Nanobody variants against a Zn-ribbon-containing protein

The target was the Zn-ribbon-containing, possibly RNA-binding protein and truncated derivatives, from Pseudomonadota.

Target sequence, possibly a single domain: MQRRHQAIPLQQAAQESPTFSLLMGRVRESSERLQAIRSLLPAPLRAGIQPGPIEDGAWCLLVSSNAVAAKLRQLLPTLQAHLNSKGLGVASIRIKVQNR

Starting nanobody, numbered sequentially along the chain: EVQLVESGGGLVQAGGSLRLFCAASGFISSFLAVAWLRQAPGKRREWVAMIAFDGETGYADSVKDRFTISRDNAKNTVSLQMNSLKPEDTAIYFCAALSPNLDTSGKLRWHWGQGTQVTVSS

Predicted structure:
Amino acid sequence: MQRRHQAIPLQQAAQESPTFSLLMGRVRESSERLQAIRSLLPAPLRAGIQPGPIEDGAWCLLVSSNAVAAKLRQLLPTLQAHLNSKGLGVASIRIKVQNR
Amino acid sequence: EVQLVESGGGLVQAGGSLRLFCAASGFISSFLAVAWLRQAPGKRREWVAMIAFDGETGYADSVKDRFTISRDNAKNTVSLQMNSLKPEDTAIYFCAALSPNLDTSGKLRWHWGQGTQVTVSS
């Protein structure tokens, strides 16, 4: 069996940590959903959207302005349908405007 | 390209405190997570602490209650406050940040700093 010395060092360094795994799971579940809908987002909107947590089935998206929020709200039905088709469904998508 | 620079390392007596900083060339708030790791001489690199995009934090058992990771978006830094330091905390400490951008293989990528030496004398 080949040694995996080229593996990502962070995962190897943290593989025995339940705390790290839990935090990374929360990060991974949000980021994979954003990536799944990325192609459905007009390119100008993408820079203004960051993934937030999933709490009680509600996926939070953090947006840079009210203008981005308004456009994103118009897309929500399409985004949810797409997530459902990928097995990544959420009960709701909550949009929060947040300054950097 | 993303660049991370650690600072704040040095020599400190056992029981003392030290604060490390990680600065990024881009916005630190844009990363999905920022972590501190360390590598002692002759040992494998180990995870120390992480702060996720929502502010949730986690610590290795060996440093829990002694170390505190914090993110300061206004100063664009992540810091690691290290209290009650022990000789076994002696290591090179690395900052790592998880980019939301996928690499060419479709996977999330961690970016690493160069490391800063922490030496705790007995």
């Amino acid at each position: 069996m080949q040694r995996r010395h080229q593996a990502i060092p962070l995962q190897q360094a943290a593989q025995e940590s339940p705390t790290f795994s839990l935090l990374m799971g929360r990060v991974r579940e949000s980021s994979e959903r954003l990536q799944a809908i990325r192609s459905l987002l007009p390119a100008p909107l993408r820079a203004g959207i960051q993934p937030g947590p999933i709490e009680d089935g509600a996926w939070c998206l953090l947006v840079s302005s009210n203008a981005v929020a308004a456009k994103l709200r118009q897309l929500l039905p399409t985004l949810q349908a797409h997530l459902n088709s990928k097995g990544l469904g959420v009960a709701s998508i909550r949009i929060k405007v947040q300054n950097r | 390209e993303v660049q991370l620079v650690e600072s704040g390392g040095g020599l400190v007596q056992a029981g003392g405190s030290l604060r490390l900083f990680c600065a990024a060339s881009g916005f630190i708030s844009s990363f999905l997570a920022v972590a501190w790791l360390r590598q002692a001489p002759g040992k494998r690199r180990e995870w120390v602490a992480m702060i996720a995009f929502d502010g949730e934090t986690g610590y290795a058992d060996s440093v829990k209650d002694r170390f505190t990771i914090s993110r300061d978006n206004a100063k664009n830094t992540v810091s690691l406050q290290m209290n009650s330091l022990k000789p076994e905390d002696t290591a090179i400490y690395f900052c790592a940040a998880l980019s939301p951008n996928l690499d060419t293989s479709g996977k999330l990528r961690w970016h690493w700093g160069q490391g800063t030496q922490v030496t705790v004398s007995s």

All structures and binding effects here were predicted, not measured, and experiments might show otherwise.

The first candidate changed the binder's Met50 to Gly in CDR2. The methionine had rested against Phe20, Leu23 and Met24 on a target helix. The change was predicted to weaken binding relative to the start. Glycine only grazed Leu23, and the binder's Trp47 lost contact with target Ala14. Removing the side chain probably left a hydrophobic patch uncovered.

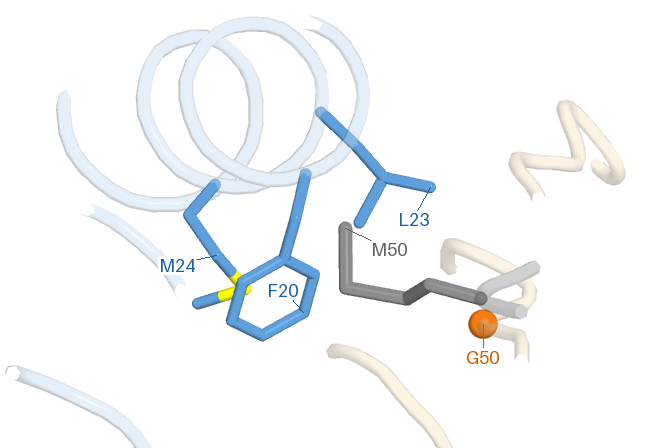
Met50 to Gly, with the old side chain in gray, the new residue in orange and target Phe20, Leu23 and Met24 in blue. Dashes in these pictures mark polar contacts in a single prediction; only those that persist from model to model count as bonds in the text.

In the binder's CDR3, Ser105, which had no stable contact with the target, was changed to Thr. The candidate ranked level with the start. Threonine found no partner either, so its extra methyl group apparently had nothing to contribute.

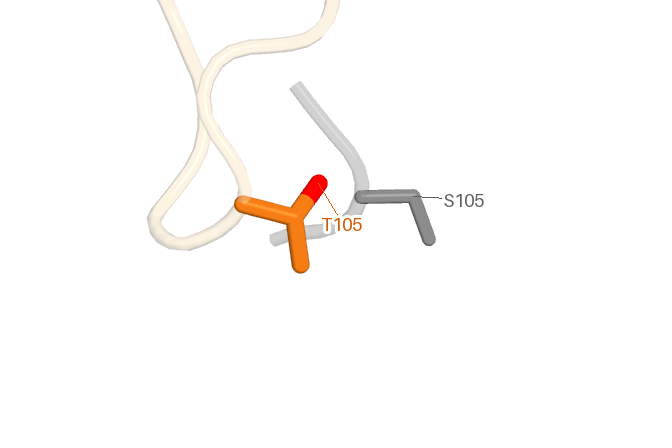
Ser105 to Thr, with the old binder superimposed on the new pose.

Asp54 to Gly removed a CDR2 side chain that formed a salt bridge with target Arg26 and lay against Pro53. Predicted binding was essentially unchanged, and the starting design was kept. The pose shifted, leaving glycine at the edge of target Leu62 and Gln98 and bringing the binder's Phe53 against Arg26. Either the salt bridge was worth little or the new packing offset its loss.

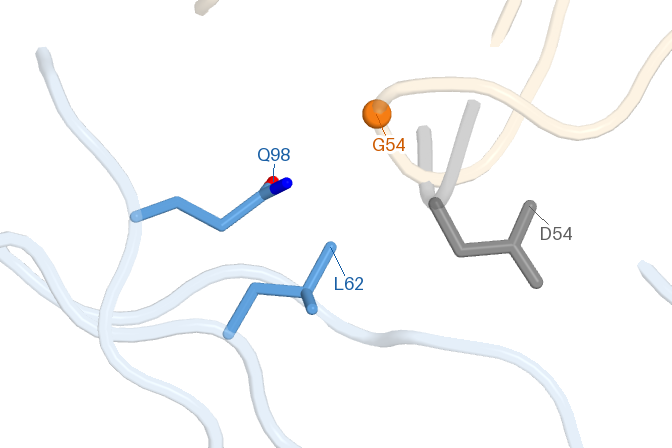
Asp54 to Gly near target Leu62 and Gln98, with the old binder superimposed on the new pose.

The next candidate combined two binder changes, Ser30 to Tyr in CDR1 and Trp110 to Leu in CDR3. The serine had only brushed target Gln50, while the tryptophan covered target Leu10 and Met24. The pair ranked worse than the start. In a shifted pose, Tyr30 met Gln50 and made a backbone hydrogen bond to it, but Leu110 reached only Leu10. The binder's Leu37 left Leu10, and its Trp47 traded target Ser17 for Leu10 and Ala13. Losing the broad tryptophan ring was a plausible cause, though neither change was tested alone.

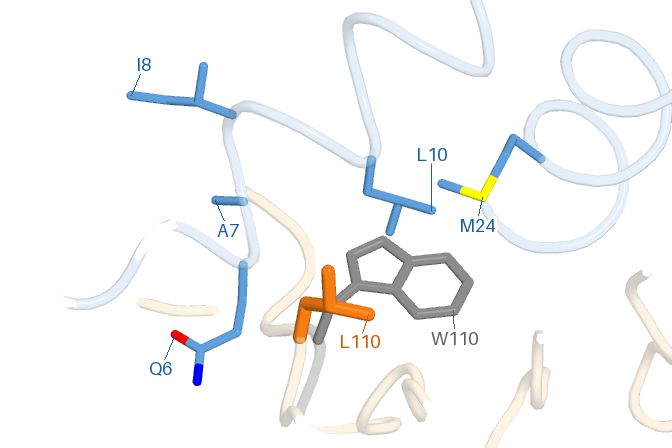
Trp110 to Leu, with target Gln6, Ala7, Ile8, Leu10 and Met24.

Pro100 to Met altered a CDR3 residue that had no steady hold on the target. This change was predicted to improve binding, and the candidate became the best design so far. Methionine lay against Gln50 and Pro51 on a target strand. The gain could have come from that packing or from freeing the loop of proline's backbone restraint.

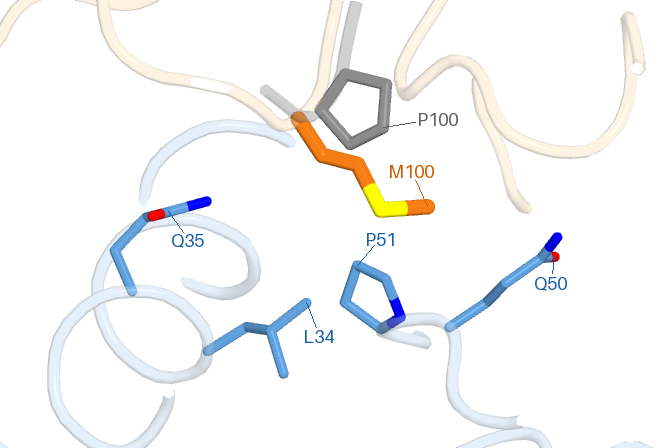
Pro100 to Met, with target Leu34, Gln35, Gln50 and Pro51.

With Met100 in place, Ala52 to Ile and Asp54 to Gly were made together in CDR2. Alanine had scarcely reached target Val27, and aspartate had contacted target Arg26 and Pro53. The pair was expected to enhance affinity, and both changes were carried forward. Ile52 settled against target Leu23 and Val27, Gly54 made no lasting contact, and the binder's Glu56 gained packing against Arg26. Since Asp54 to Gly alone had been neutral in the starting design, the likelier source was isoleucine filling hydrophobic space beside the helix.

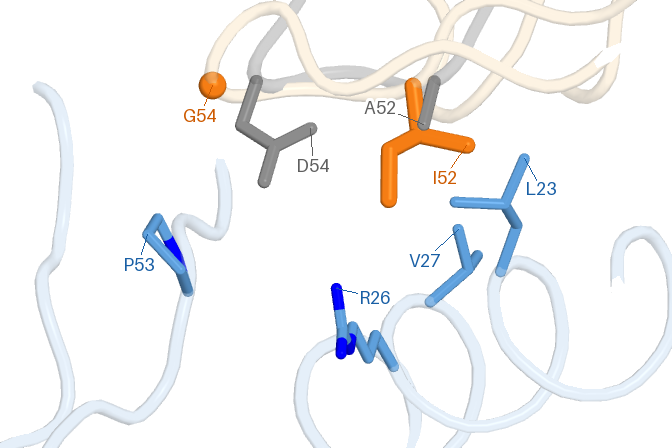
Ala52 to Ile and Asp54 to Gly, with target Leu23, Arg26, Val27 and Pro53.

Leu102 to Met and Ser105 to Asn were then paired in CDR3. Leucine had lightly touched target Gln35, and serine had no regular partner. The candidate ranked about even with the best design so far, and neither change was kept. Met102 made fuller contact with Gln35 while Asn105 stayed unengaged. Resting on a polar side chain may have buried too little hydrophobic surface to matter.

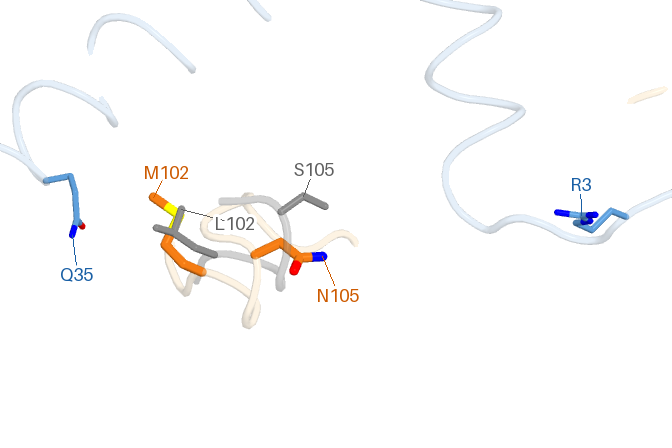
Leu102 to Met and Ser105 to Asn, with target Arg3 and Gln35.

Trp110 to Tyr replaced the CDR3 ring that spanned target Leu10 and Met24. It was expected neither to help nor to hurt, so tryptophan stayed. Tyrosine held only Leu10, and the binder's Leu37 and Arg45 lost target Leu10 and Pro9, respectively. Meanwhile the binder's Leu102 gained target Leu34 and Arg38, with a backbone hydrogen bond to the latter. An aromatic ring over Leu10 may have been sufficient, or the gains may have balanced the losses.

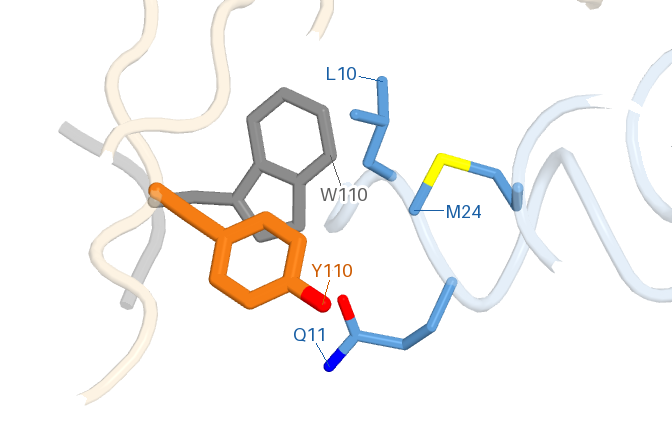
Trp110 to Tyr, with target Leu10, Gln11 and Met24.

The binder's Phe53, which lay across target Val27, Ser30, Gly52 and Pro53, was changed to Gly. The ranking hardly moved, and phenylalanine was retained. Glycine made only glancing contact with target Pro53 and Leu62. The contacts did not explain why so much packing could be lost without a penalty.

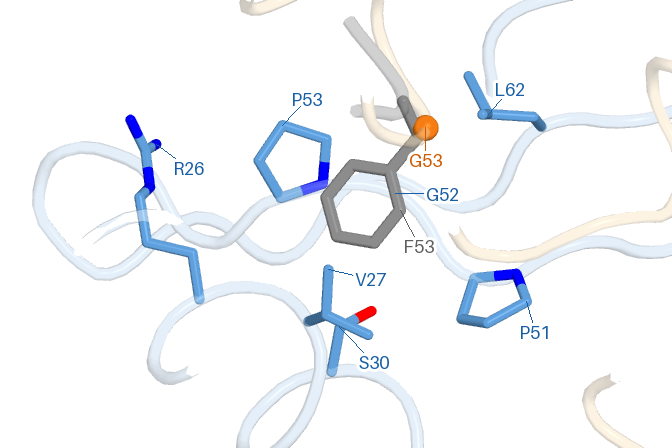
Phe53 to Gly, with target Arg26, Val27, Ser30, Pro51, Gly52, Pro53 and Leu62.

Met100 to Gly removed a CDR3 side chain that by then touched target Gln35 and Pro51. No clear effect on binding was predicted, and methionine remained. Glycine had no stable contact, and the pose shifted. The binder's Leu102 gained target Leu34 and a backbone hydrogen bond to Arg38, its Trp47 moved from target Ala13 to Ala14, and its Arg45 left target Pro9. That glycine served about as well suggested the earlier gain owed something to removing proline.

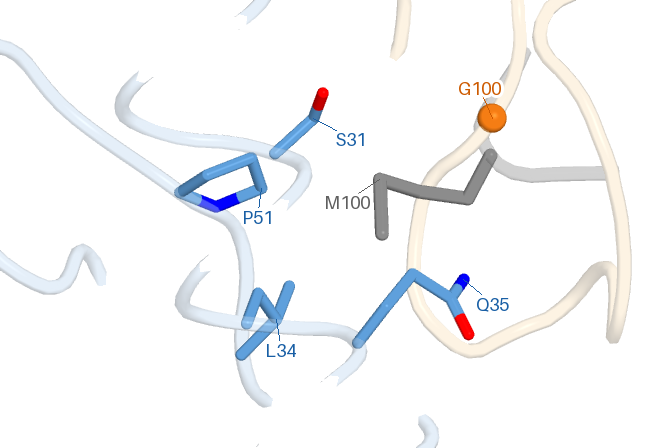
Met100 to Gly, with target Ser31, Leu34, Gln35 and Pro51.

In CDR2, Glu56 to Asn replaced a residue that leaned on target Leu23 and Arg26 and formed a salt bridge with the arginine. Expected affinity stayed about the same, and the change was set aside. Asparagine hydrogen bonded to Arg26, which also gained contact with the binder's Ile52. A neutral polar partner therefore seemed adequate for this arginine.

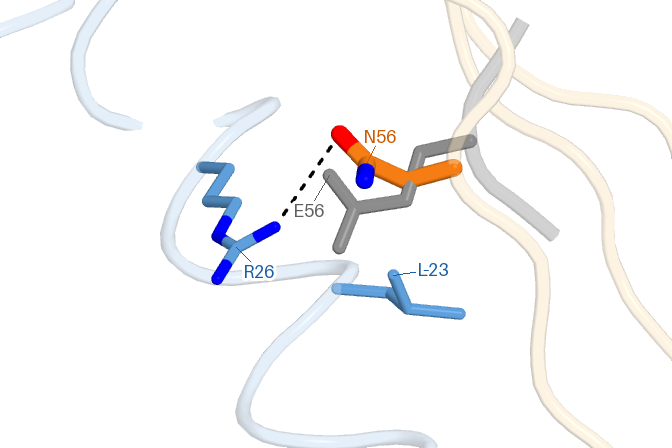
Glu56 to Asn, with target Leu23 and Arg26.

The binder's Ser30, in marginal contact with target Gln50, was changed to Thr. This candidate ranked alongside the best design so far without replacing it. Threonine also just skimmed Gln50, probably too peripheral for an added methyl group to count.

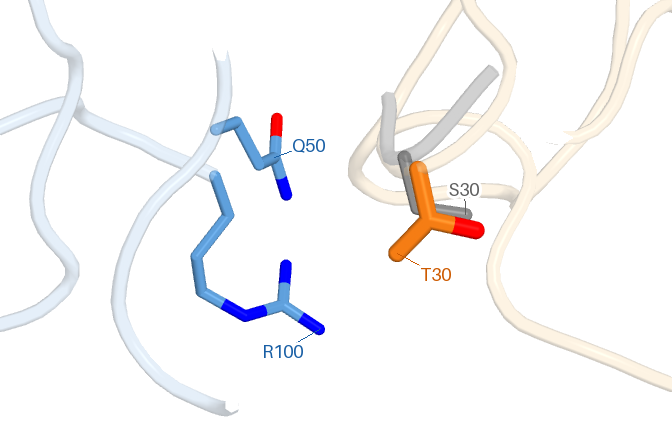
Binder Ser30 to Thr, with target Gln50 and Arg100.

Met50 to Tyr put an aromatic ring where the binder's methionine met target Phe20, Leu23 and Met24. The change was predicted to impair binding severely. The pose shifted, and tyrosine kept only Leu23. The binder's Ile52 lost target Val27, while its Glu56 lost packing on Leu23 and Arg26 and came near the like charge of target Glu55. New contacts from binder Trp47 to target Ser17 and binder Phe53 to Arg26 did not compensate. The rigid, polar-tipped ring probably could not fit the space and displaced its neighbors.

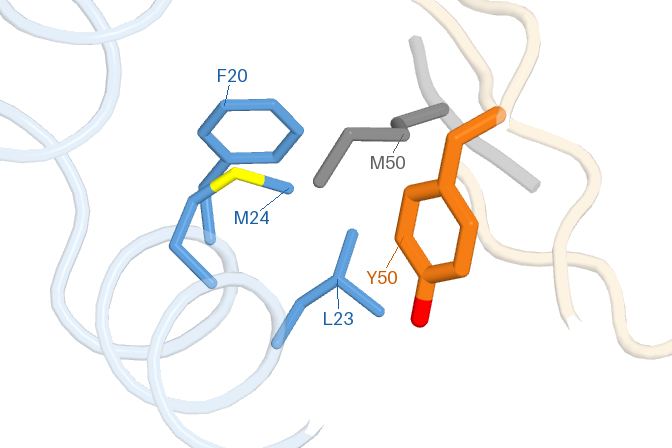
Met50 to Tyr, with target Phe20, Leu23 and Met24.

Ile52 to Arg changed the CDR2 residue seated on target Leu23 and Val27. The candidate ranked far worse. Arginine lay along target Arg26, Val27 and Pro53. The binder's Phe53 lost target Val27 and Ser30 while gaining Leu62, and its Leu37 lost target Leu10. A long, positively charged side chain likely suited neither the hydrophobic site nor the adjacent Arg26.

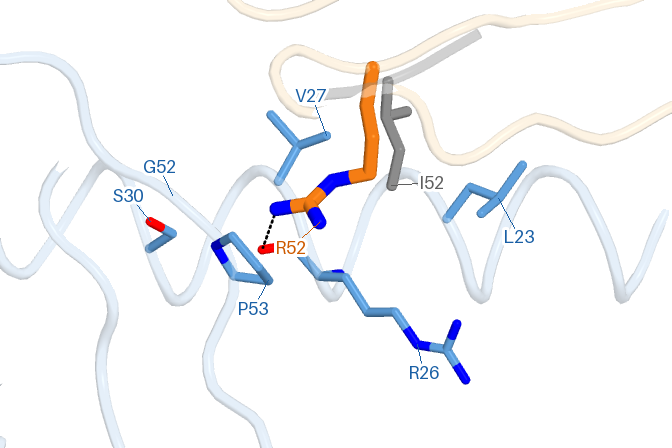
Ile52 to Arg, with target Leu23, Arg26, Val27, Ser30, Gly52 and Pro53.

Met50 to Leu was another change to the binder residue covering target Phe20, Leu23 and Met24. Predicted binding held steady, and methionine was kept. Leucine reached the same residues. Taken with glycine and tyrosine, this suggested a site that preferred a medium-sized hydrophobic side chain, with no particular need for sulfur.

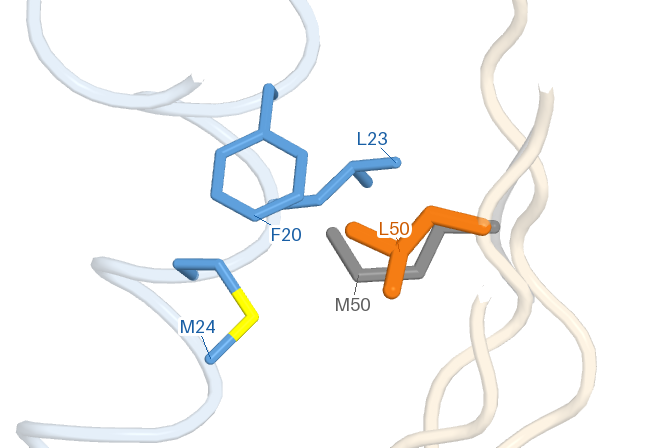
Met50 to Leu, with target Phe20, Leu23 and Met24.

The binder's Trp110, still against target Leu10 and Met24, was next changed to Arg. This was expected to reduce affinity. Arginine kept Leu10 and hydrogen bonded to the backbone of target Ala7, but lost Met24. The binder's Leu37 also left Leu10, although its Trp47 gained a hydrogen bond to target Ser17 and its Trp112 reached target Pro9. Tyrosine had lost Met24 without penalty, so the likelier problem was a charge replacing an aromatic ring on a nonpolar surface.

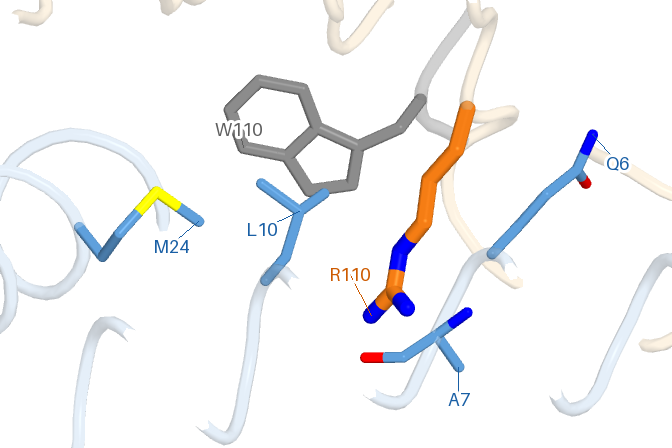
Trp110 to Arg, with target Gln6, Ala7, Leu10 and Met24.

Asp103 to Ala changed a CDR3 residue with no consistent target contact. It was predicted to strengthen binding and was carried forward. Ala103 touched target Ala47 and made a backbone hydrogen bond to target Arg38. The neighboring Leu102 gained its own backbone hydrogen bond to Arg38 and nestled against that residue and target Leu34. Removing a carboxylate, which is costly to strip of water, may have let the loop settle closer.

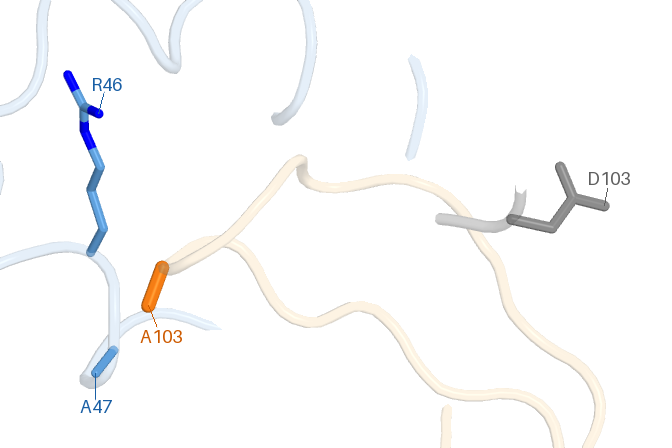
Asp103 to Ala near target Arg46 and Ala47, with the old binder superimposed on the new pose.

Met50 to Gly and Phe53 to Trp were combined in CDR2. Methionine had covered target Phe20, Leu23 and Met24, and phenylalanine had spanned target Arg26, Val27, Ser30 and Pro51 through Pro53. Together the changes were expected to hurt. Trp53 kept those contacts and added a hydrogen bond to the Pro51 backbone, but Gly50 hardly reached Leu23. The binder's Ile52 gained Arg26, while its Arg44 and Arg45 lost target Gln12 and Pro9. Glycine was the probable cause, having ranked worse alone in the starting design.

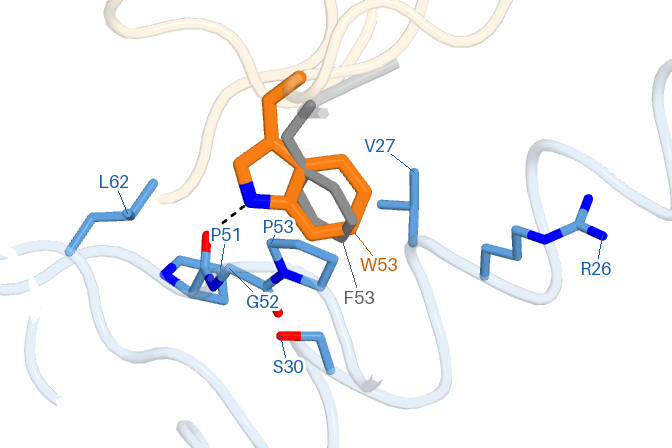
Phe53 to Trp, with target Arg26, Val27, Ser30, Pro51, Gly52, Pro53 and Leu62.

Tyr59 to Phe removed the hydroxyl from a CDR2 residue in faint contact with target Thr19. The candidate ranked much like the best design so far and was not adopted. Phenylalanine touched Thr19 just as faintly, suggesting that the hydroxyl had little role.

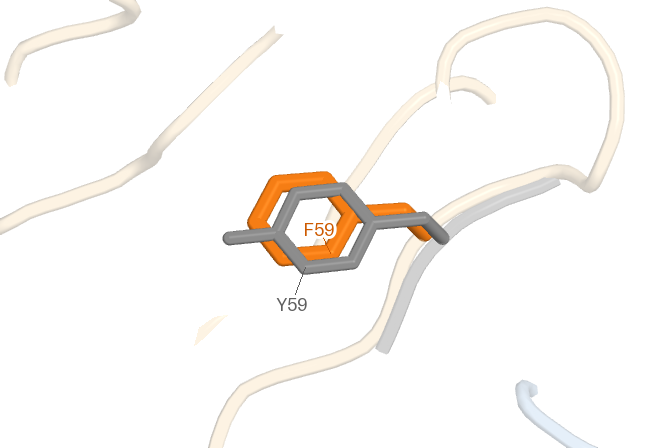
Close-up of Tyr59 to Phe in the binder.

The best design overall carried Ala52 to Ile, Asp54 to Gly, Pro100 to Met and Asp103 to Ala. It ranked far better than the start, and its interface was predicted with confidence.

Final sequence: EVQLVESGGGLVQAGGSLRLFCAASGFISSFLAVAWLRQAPGKRREWVAMIIFGGETGYADSVKDRFTISRDNAKNTVSLQMNSLKPEDTAIYFCAALSMNLATSGKLRWHWGQGTQVTVSS

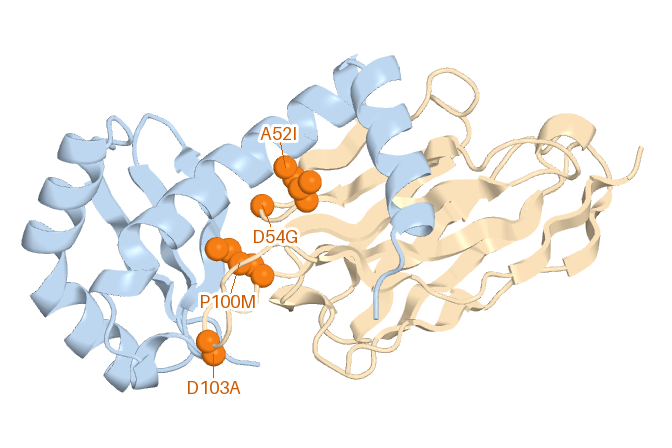
The whole final complex, with the target in pale blue, the binder in pale orange and side chains that differ from the start as orange spheres.

The predictions favored well-fitted hydrophobic cover for the target helix bearing Phe20, Leu23, Met24 and Val27, supplied by Met or Leu at binder position 50 and Ile at 52. At binder position 110 they favored an aromatic residue, Trp or Tyr, over target Leu10. The framework's Leu37, Trp47 and Trp112 extended this surface, and its Arg44 paired with target Glu16, but none of these was varied.

In CDR3, the predictions favored Met or Gly over Pro at 100 and a small, uncharged Ala at 103. In the final model, the loop placed Leu102 against target Leu34, Arg38, Arg46 and Ile49 and made backbone hydrogen bonds to target Gln35, Arg38 and Gln50. The single changes at binder positions 30, 53, 54, 56, 59 and 105 made little difference, even those that removed a salt bridge to target Arg26. What the predictions argued against was a gap or a bulky ring at 50, arginine at 52 or 110, and proline at 100 or aspartate at 103.